A protein surface that mixes acidic, basic and small nonpolar groups poses an awkward chemical problem. A binder must displace water from it while offering a new partner to each polar group it buries. The target here is such a surface on bacterial cystathionine gamma-synthase, and the binder is a 66-residue minibinder that meets it with two helices.

Target sequence: MKQKTEAIHAGVYQDKTWGSVTTPIYPSSTFTFPKLGEHPVFDYTRSGNPTRAGLEESLAALEGGKVALATSTGMSAITTTLFLFQSGDHVIAGNDIYGGTYRLFDAIMPKMGINFTFVDMRDPDAVRAAIRPETKGLWIETPSNPLLNITDVKAMTAIAREHKLLTIADNTFLSPVFQRPLDLGVDIVLHSTTKYINGHSDVVGGAVIAADPEIGQRVRDAGNAIGTACSPFDAFLVLRGIKTLPVRMAEHARNAQVIAAWLEKHPRVQRVYYPGLDSHPQKALIDQQMLGPGGMLSFDLDADEQQIPAFYGALELFLLAESLGGVESLVEQPWSMSHASMGPDGLAASGITPQTVRVSVGLEATEDLIADLERGFAAIG

Starting binder: DKERLARMIASLSRQIDRVEAIIARYEENVRDGIDVDASRKMIARLRSQLRYLERQREKYEEALAS

Predicted complex (target, then binder):
Amino acid sequence: MKQKTEAIHAGVYQDKTWGSVTTPIYPSSTFTFPKLGEHPVFDYTRSGNPTRAGLEESLAALEGGKVALATSTGMSAITTTLFLFQSGDHVIAGNDIYGGTYRLFDAIMPKMGINFTFVDMRDPDAVRAAIRPETKGLWIETPSNPLLNITDVKAMTAIAREHKLLTIADNTFLSPVFQRPLDLGVDIVLHSTTKYINGHSDVVGGAVIAADPEIGQRVRDAGNAIGTACSPFDAFLVLRGIKTLPVRMAEHARNAQVIAAWLEKHPRVQRVYYPGLDSHPQKALIDQQMLGPGGMLSFDLDADEQQIPAFYGALELFLLAESLGGVESLVEQPWSMSHASMGPDGLAASGITPQTVRVSVGLEATEDLIADLERGFAAIG
Amino acid sequence: DKERLARMIASLSRQIDRVEAIIARYEENVRDGIDVDASRKMIARLRSQLRYLERQREKYEEALAS
């Protein structure tokens, strides 16, 4: 079954009572037992729910996994996965991961006895040098947010096999359409379903998908114990969004490719970060590992700091907002917005400057988006 | 394209100078015994970024020369 077909049908069951072609929403908190001593398929929504189970089956099919848990947020997916580790464990993470994940790893989890080392995962020798006897995991985010650096996933899983490390990959930026980390040997894939998977800016959600059913069951047990599963209403909306994910990702990438190439030639643009450009320093790895370049790009604006607000202020279609992956185009300044918690020195270490613009390319007409960017550039002279 | 390459090289050089200045500040912390472990970790991150920026500048300098 092709992924485009699975996006429509996986986890969608026919309602046997009324023949609905869409999965019904079951908002019930509890379910009846057939009789004392006989277990129903679902007994309590925190543990399982027919609507959420449909979403979980769809997520597993799209990523090529065996077990999935749909969670209430991307951060709760991350947190649920961290419960696979125990006090005394050490995890190696990319030094250019999402700021919210970094805060959890740096400020919160050490209090629970789980410690992290952040490395440039473009350098496998740096990863190996960070391994300790207590190291139990590698935490991968590729492409990175916001500069779209690529981690060689197979190189990371090779290191993990040598040292018996659990591998976790956040696949939010590319979606299962353009990258399948489980096929590259990763143990667990994470999503913020808030982004492309839902695709309509109306749900916050997350997902954990495992290749190994035993690891997947541990994730589900942890999620049940700490209460991170998403509501049936959110599950319905995310499942609805999935049905168009393959065609939406194709169009996101088509628009982003045209816009990135145009930006690369613009006199107000110093540099463009986009996996679809021949100029990307890791082009060979991208061609080998990814099925498509995605809809996220960044660029460095050629402007003084005082000019930057005028660029953002003139935009009419690109909305100034955090988040990404919706049908509408969004733009933001990671320096002051999504990555501000890193501080100036951490931002410098990550290659982020005030001039860095992150773009979530939506599904608008490409020519209208280019015209909008020209309004931004014109406003700074 | 030569004007664009020159602007890229200049931008990378400014970033390199900024990263080098930050490294010097953390190196001073280490010499003074202030936050030594945290400062060494930041220096390692900054040096990794510095090597990346230098490699990119060299690439553009070669392209400009050809």
């Amino acid at each position: 079954m092709k992924q485009k077909t699975e996006a429509i049908h996986a986890g969608v069951y026919q309602d046997k009572t009324w023949g609905s072609v869409t999965t019904p929403i079951y908002p019930s908190s509890t379910f009846t037992f057939p009789k004392l001593g006989e277990h129903p398929v679902f007994d309590y929504t925190r543990s399982g729910n027919p609507t959420r189970a449909g979403l979980e089956e769809s997520l597993a099919a799209l990523e090529g996994g065996k077990v999935a848990l749909a969670t209430s947020t991307g951060m709760s997916a991350i947190t649920t996965t961290l419960f696979l580790f125990q006090s005394g464990d050490h995890v190696i993470a990319g030094n250019d991961i999402y700021g919210g994940t970094y805060r959890l790893f740096d400020a919160i989890m050490p209090k629970m006895g789980i410690n992290f080392t952040f490395v440039d995962m473009r350098d496998p020798d740096a990863v190996r040098a960070a391994i300790r006897p207590e190291t139990k995991g590698l935490w991968i985010e590729t492409p990175s947010n916001p500069l779209l650096n690529i981690t060689d996933v197979k190189a990371m899983t090779a290191i993990a096999r040598e040292h018996k490390l659990l591998t976790i990959a956040d696949n939010t930026f590319l979606s299962p359409v353009f990258q399948r980390p489980l096929d590259l040997g990763v143990d667990i894939v994470l999503h913020s379903t808030t982004k492309y998977i839902n695709g309509h800016s109306d749900v916050v959600g997350g997902a954990v998908i495992a290749a190994d059913p035993e690891i997947g069951q541990r994730v589900r047990d942890a999620g049940n114990a700490i209460g991170t599963a998403c509501s049936p209403f959110d599950a319905f909306l995310v499942l609805r969004g999935i049905k168009t994910l393959p065609v939406r990702m194709a169009e996101h990438a088509r628009n982003a490719q045209v816009i990135a190439a145009w930006l690369e030639k613009h006199p107000r643009v110093q540099r463009v970060y986009y996996p679809g450009l021949d100029s990307h320093p890791q082009k060979a790895l991208i061609d080998q590992q990814m099925l498509g370049p995605g809809g996220m790009l960044s660029f460095d604006l050629d402007a003084d700091e005082q000019q930057i607000p005028a660029f953002y202020g003139a935009l009419e279609l690109f909305l100034l907002a955090e988040s990404l992956g919706g049908v509408e185009s969004l733009v933001e300044q990671p320096w002051s917005m999504s990555h501000a918690s890193m501080g100036p020195d951490g931002l410098a270490a990550s290659g982020i400057t005030p001039q860095t613009v992150r773009v979530s390319v939506g599904l608008e007409a490409t020519e209208d988006l280019i015209a909008d960017l020209e309004r931004g550039f014109a406003a700074i002279g | 394209d030569k004007e664009r390459l020159a602007r890229m090289i200049a931008s990378l050089s400014r970033q390199i100078d900024r990263v080098e200045a930050i490294i010097a500040r953390y190196e001073e912390n280490v010499r003074d015994g202030i936050d030594v472990d945290a400062s060494r970790k930041m220096i390692a991150r900054l040096r990794s970024q510095l090597r990346y920026l230098e490699r990119q500048r060299e690439k553009y300098e070669e392209a400009l020369a050809s």

All structures and all verdicts on binding come from computation, and none is measured. Each mutant is made from the working design, the best so far, and compared with it. Binder positions run up to 66, while every target residue discussed is numbered above 90.

## Mutant 1: R7K, R51K

R7, on the binder's first helix, grazes target P267 and D302, while R51, on the second, has no lasting contact. With lysine at both positions, predicted binding is improved, and this becomes the working design. K7 forms a salt bridge with D302 and K51 remains unengaged, which suggests that position 7 matters more. Contacts also change elsewhere, including a new hydrogen bond from binder R45 to target Y102.

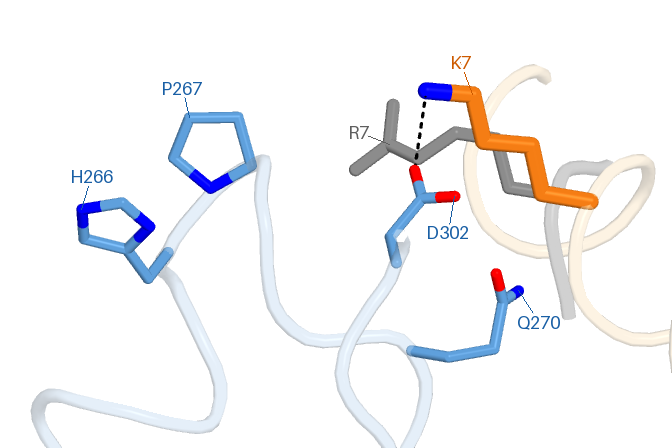
R7K near H266, P267 and D302, with the old side chain gray, the new one orange and target residues blue. Throughout, dashed lines are the polar contacts of just the one model drawn; the discussion ignores those that don't recur across predictions.

## Mutant 2: K7R, R18L, R25Y, Q49F

K7 and R25 form salt bridges with target D302 and D345, respectively. R18 brushes W335, and Q49 rests against A349. The mutant ranks far worse and cannot be placed reliably on the target. Removing the positive charge beside D345 is one plausible cause among the four mutations.

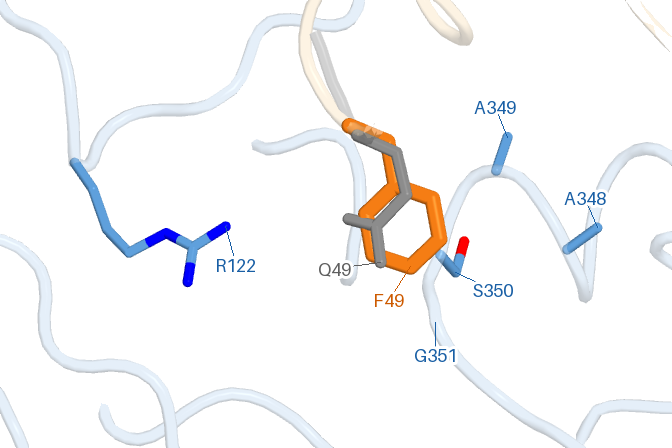
Q49F near target R122 and A349, with the mutant superimposed on the earlier pose.

## Mutant 3: R25H, Y26K

Both original residues engage target D345, R25 through a salt bridge and Y26 through a hydrogen bond and packing. Predicted binding is sharply reduced, and no dependable arrangement emerges. Histidine is shorter than arginine and mostly neutral, and a lysine next door probably cannot restore the geometry of the ion pair.

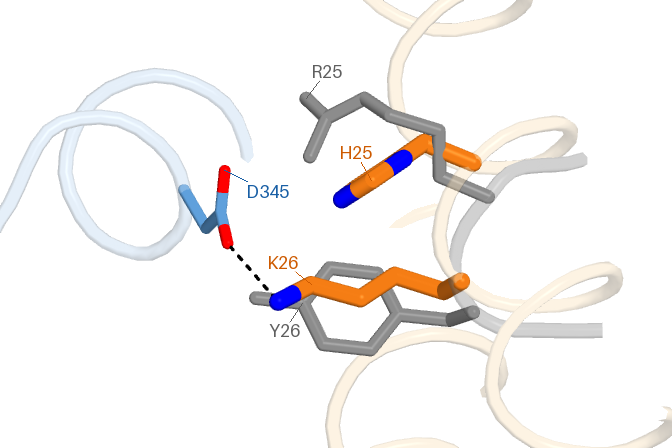
R25H and Y26K beside target D345.

## Mutant 4: A44Y, Y52F, Q56Y, K59Q

Y52 lies against target R122 and hydrogen-bonds to R271, which Q56 only skims. A44 and K59 have no regular partners. This combination is expected to help, and all four mutations are carried forward.

The binder shifts its pose. F52 packs against D120, R122 and D123, Y56 hydrogen-bonds to R122, and Q59 hydrogen-bonds to the backbone of P281. Y56 and Q59 also lean on that proline, whereas Y44 hardly reaches A126. On the first helix, K7 trades D302 for target backbone, and R4 gains a salt bridge with E264. A closer fit to the target loops may explain the gain, though no single mutation can claim it.

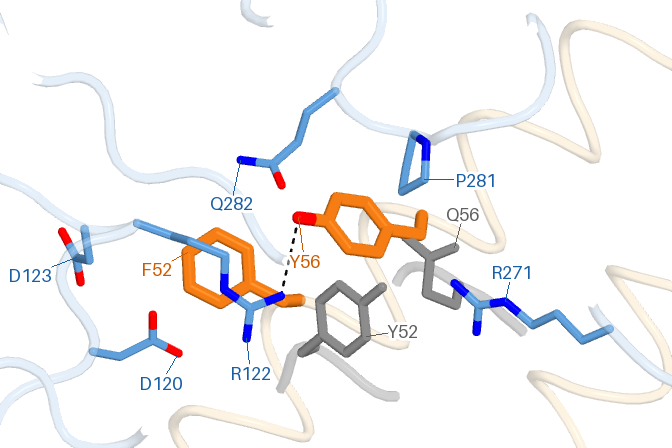
Y52F and Q56Y among target D120, R122, D123, R271 and P281.

## Mutant 5: L46M, K51R

L46 sits against target A349, and K51 now forms a salt bridge with D123. These conservative mutations leave predicted binding greatly reduced. M46 and R51 keep the same partners, although binder Q49 loses its packing against A349 and Q59 its packing against P281. The contacts do not readily explain so large a drop.

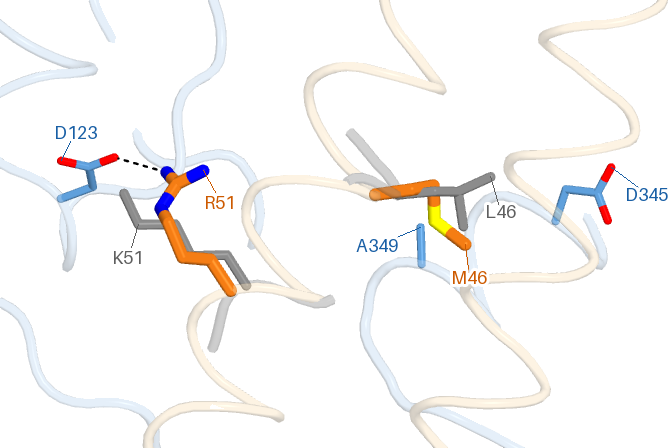
L46M and K51R with target D123, D345 and A349.

## Mutant 6: K7R, L12Y

K7 hydrogen-bonds to the target backbone at H266 and V269, while L12 makes glancing contact with R271. The pair is expected to hurt considerably. R7 switches to the backbone of E264, and Y12 packs against and hydrogen-bonds to R271. However, binder Y56 loses its bond to R122 and Q59 its packing against P281, so the larger side chains may be accommodated at the second helix's expense.

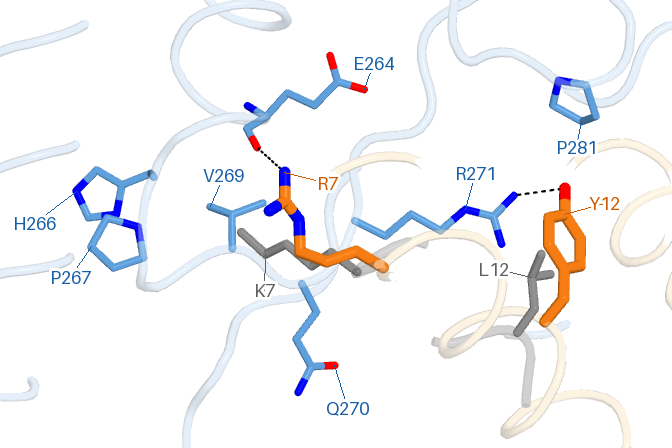
K7R and L12Y near target E264, H266, V269 and R271.

## Mutant 7: L46F, Y56R

L46 contacts target A349, and Y56 spans R122 and P281. The result ranks far below the working design, with its position on the target uncertain. Phenylalanine may fit poorly against the helix bearing A349, and an arginine at 56 could be repelled by target R122 and R271.

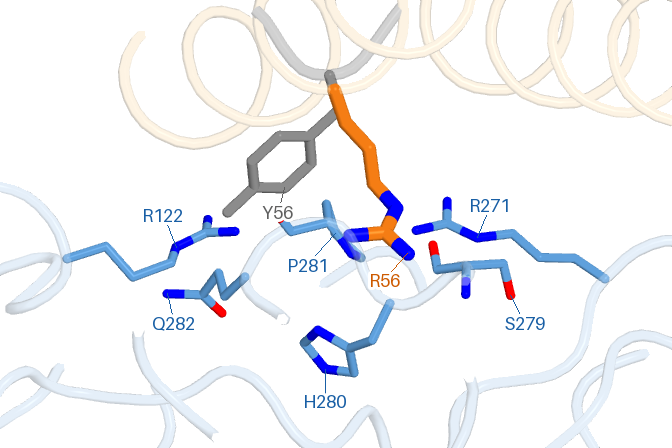
Y56R near target R122, R271 and P281, with the mutant overlaid on the earlier pose.

## Mutant 8: R45L, Q59R

R45 lies along target A349, while Q59 holds P281 by packing and a hydrogen bond to its backbone. Predicted binding falls steeply. L45 meets N95 instead, R59 only brushes the loop from D278 to P281, and binder R4 and K7 rearrange their contacts. Loosening both sites probably unsettles the wider interface.

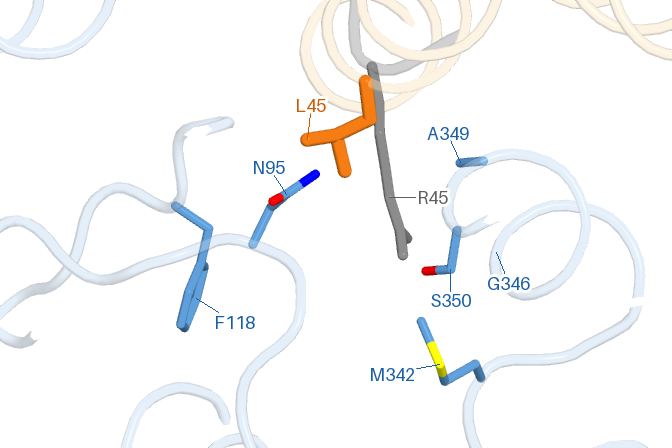
R45L with target N95, F118 and A349.

## Mutant 9: R25N, L46H

R25 pairs with D345 and L46 touches A349, about one turn apart on a target helix. This mutant ranks much worse and yields no trustworthy model of the complex. Asparagine lacks arginine's charge and reach, and histidine brings a polar ring to a nonpolar contact. Either could be responsible.

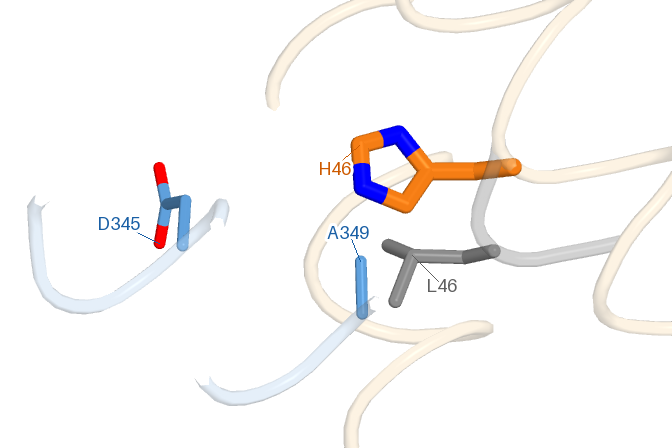
L46H beside target D345 and A349.

## Mutant 10: Q15M, F52V

Q15 hydrogen-bonds to target Y273, and F52 covers D120, R122 and D123. Replacing both is expected to hurt badly. M15 merely grazes R271 and T353, and V52 scarcely reaches R122. Valine seems too small to replace the ring's broad surface, while methionine gives up a polar interaction.

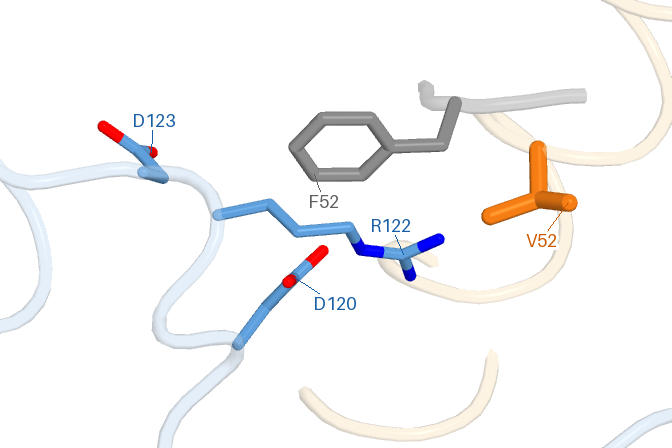
F52V facing target D120, R122 and D123.

## Mutant 11: Q15Y, M42N, S48H, Q49Y

Q15, S48 and Q49 hydrogen-bond to target Y273, D120 and R122, respectively. Q49 also touches A349, and M42 lies against D345. Predicted binding is greatly reduced, and the binder's placement is unresolved. Three new rings may crowd sites that suit smaller polar groups, though the loss of methionine's packing could also contribute.

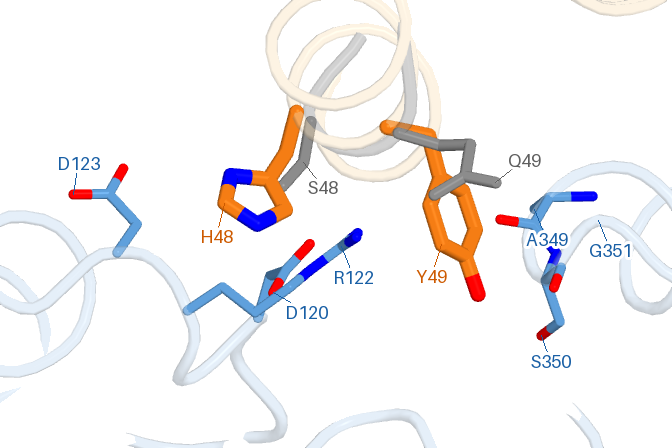
S48H and Q49Y near target D120, R122 and A349, with the mutant mapped onto the earlier pose.

## Mutant 12: Q15D, Y26H

Q15 hydrogen-bonds to target Y273, while Y26 both hydrogen-bonds to and rests on D345. The mutant ranks better and becomes the working design. D15 forms a salt bridge with R271, against which binder L12 now packs, and H26 preserves the hydrogen bond to D345. The new charge pair is a likely source of the gain, although neither mutation is tested alone.

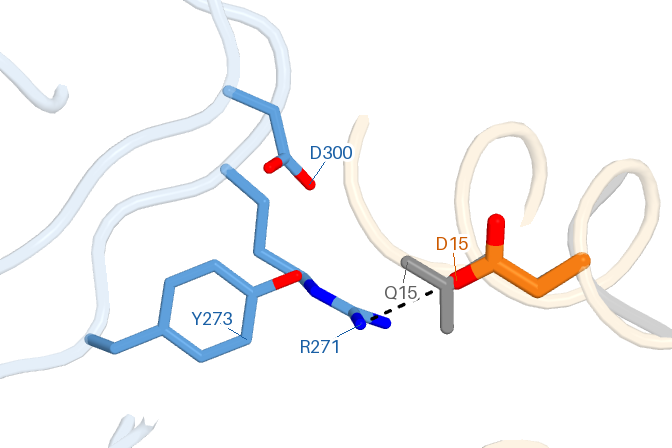
Q15D with target R271, Y273 and D300.

## Mutant 13: K7R, K41Y

K7 donates hydrogen bonds to the backbone of target H266 and V269, and K41 has no consistent partner. Predicted binding is reduced. R7 again turns to the backbone of E264, while Y41 makes only faint contact with F118. Lysine's compact ammonium group may suit this loop better than arginine's broad guanidinium, which agrees with every exchange at position 7.

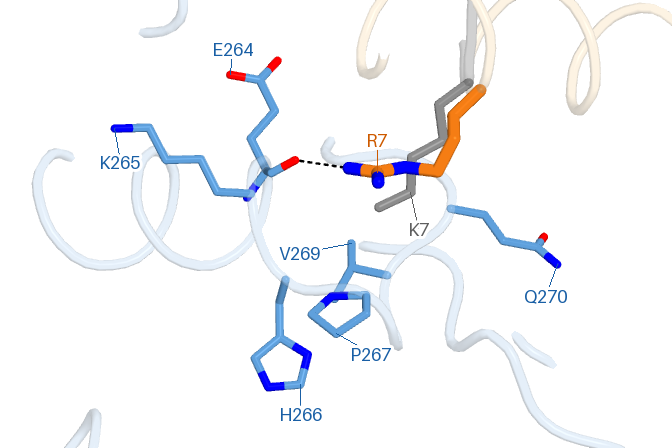
K7R near target E264, H266 and V269.

## Mutant 14: F52E, Y56D

F52 lies over target D120, R122 and D123, and Y56 engages R122 and P281. With acids at both positions, the design ranks far worse. E52 forms a salt bridge with R122 and D56 with R271, but E52 also sits near the negative charge of D120, and binder R4 loses E264. The new ion pairs probably cannot repay the repulsion, the cost of shedding water and the lost aromatic packing.

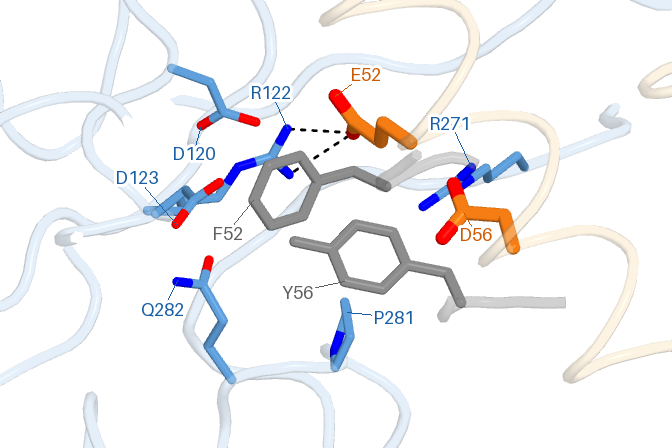
F52E and Y56D among target D120, R122, R271 and P281.

## Mutant 15: R4K, L12I, I22R, L46Y

R4 forms a salt bridge with target E264. L12 packs against R271, I22 against D345, and L46 against A348 and A349. The mutations are expected to hurt severely, and no credible bound arrangement is found. Tyrosine may be a poor match for the alanine patch, but its effect cannot be separated from the others.

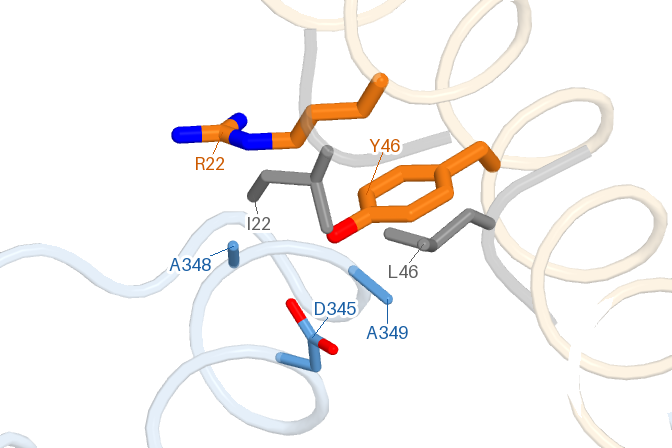
I22R and L46Y beside target D345, A348 and A349.

## What the site asks of a binder

The best design overall is mutant 12, which ranks far better than the start. It carries R7K, Q15D, Y26H, A44Y, R51K, Y52F, Q56Y and K59Q.

Final binder: DKERLAKMIASLSRDIDRVEAIIARHEENVRDGIDVDASRKMIYRLRSQLKFLERYREQYEEALAS

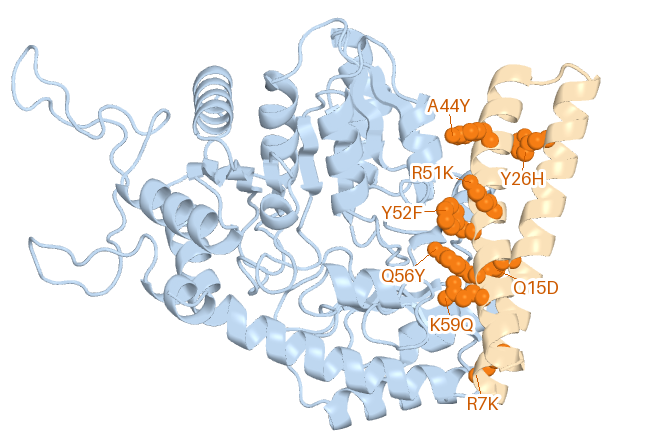
The final complex, with the target pale blue, the binder pale orange and side chains that differ from the start as orange spheres.

Because the mutations come in groups, preferences at single positions are inferences. On the first helix, the predictions favor complementary charges: R4 opposite target E264, D15 opposite R271 and R25 opposite D345. They also favor lysine at 7 for the backbone of H266 and V269, and a hydrogen-bonding ring at 26 for D345.

On the second helix, they favor leucine at 46 against target A348 and A349, and aromatic rings at 52 and 56 against the loops bearing R122 and P281. Polar side chains surround this packing, with S48 meeting D120, Q49 meeting R122, K51 meeting D123 and Q59 meeting the backbone of P281.

The changes to avoid are those found in poorly ranked mutants: arginine at 7, loss of arginine at 25, replacement of leucine at 46 even by methionine, aromatic bulk at 49, and small or charged substitutes for the rings at 52 and 56. A new salt bridge appears to improve predicted binding only when the surrounding packing survives.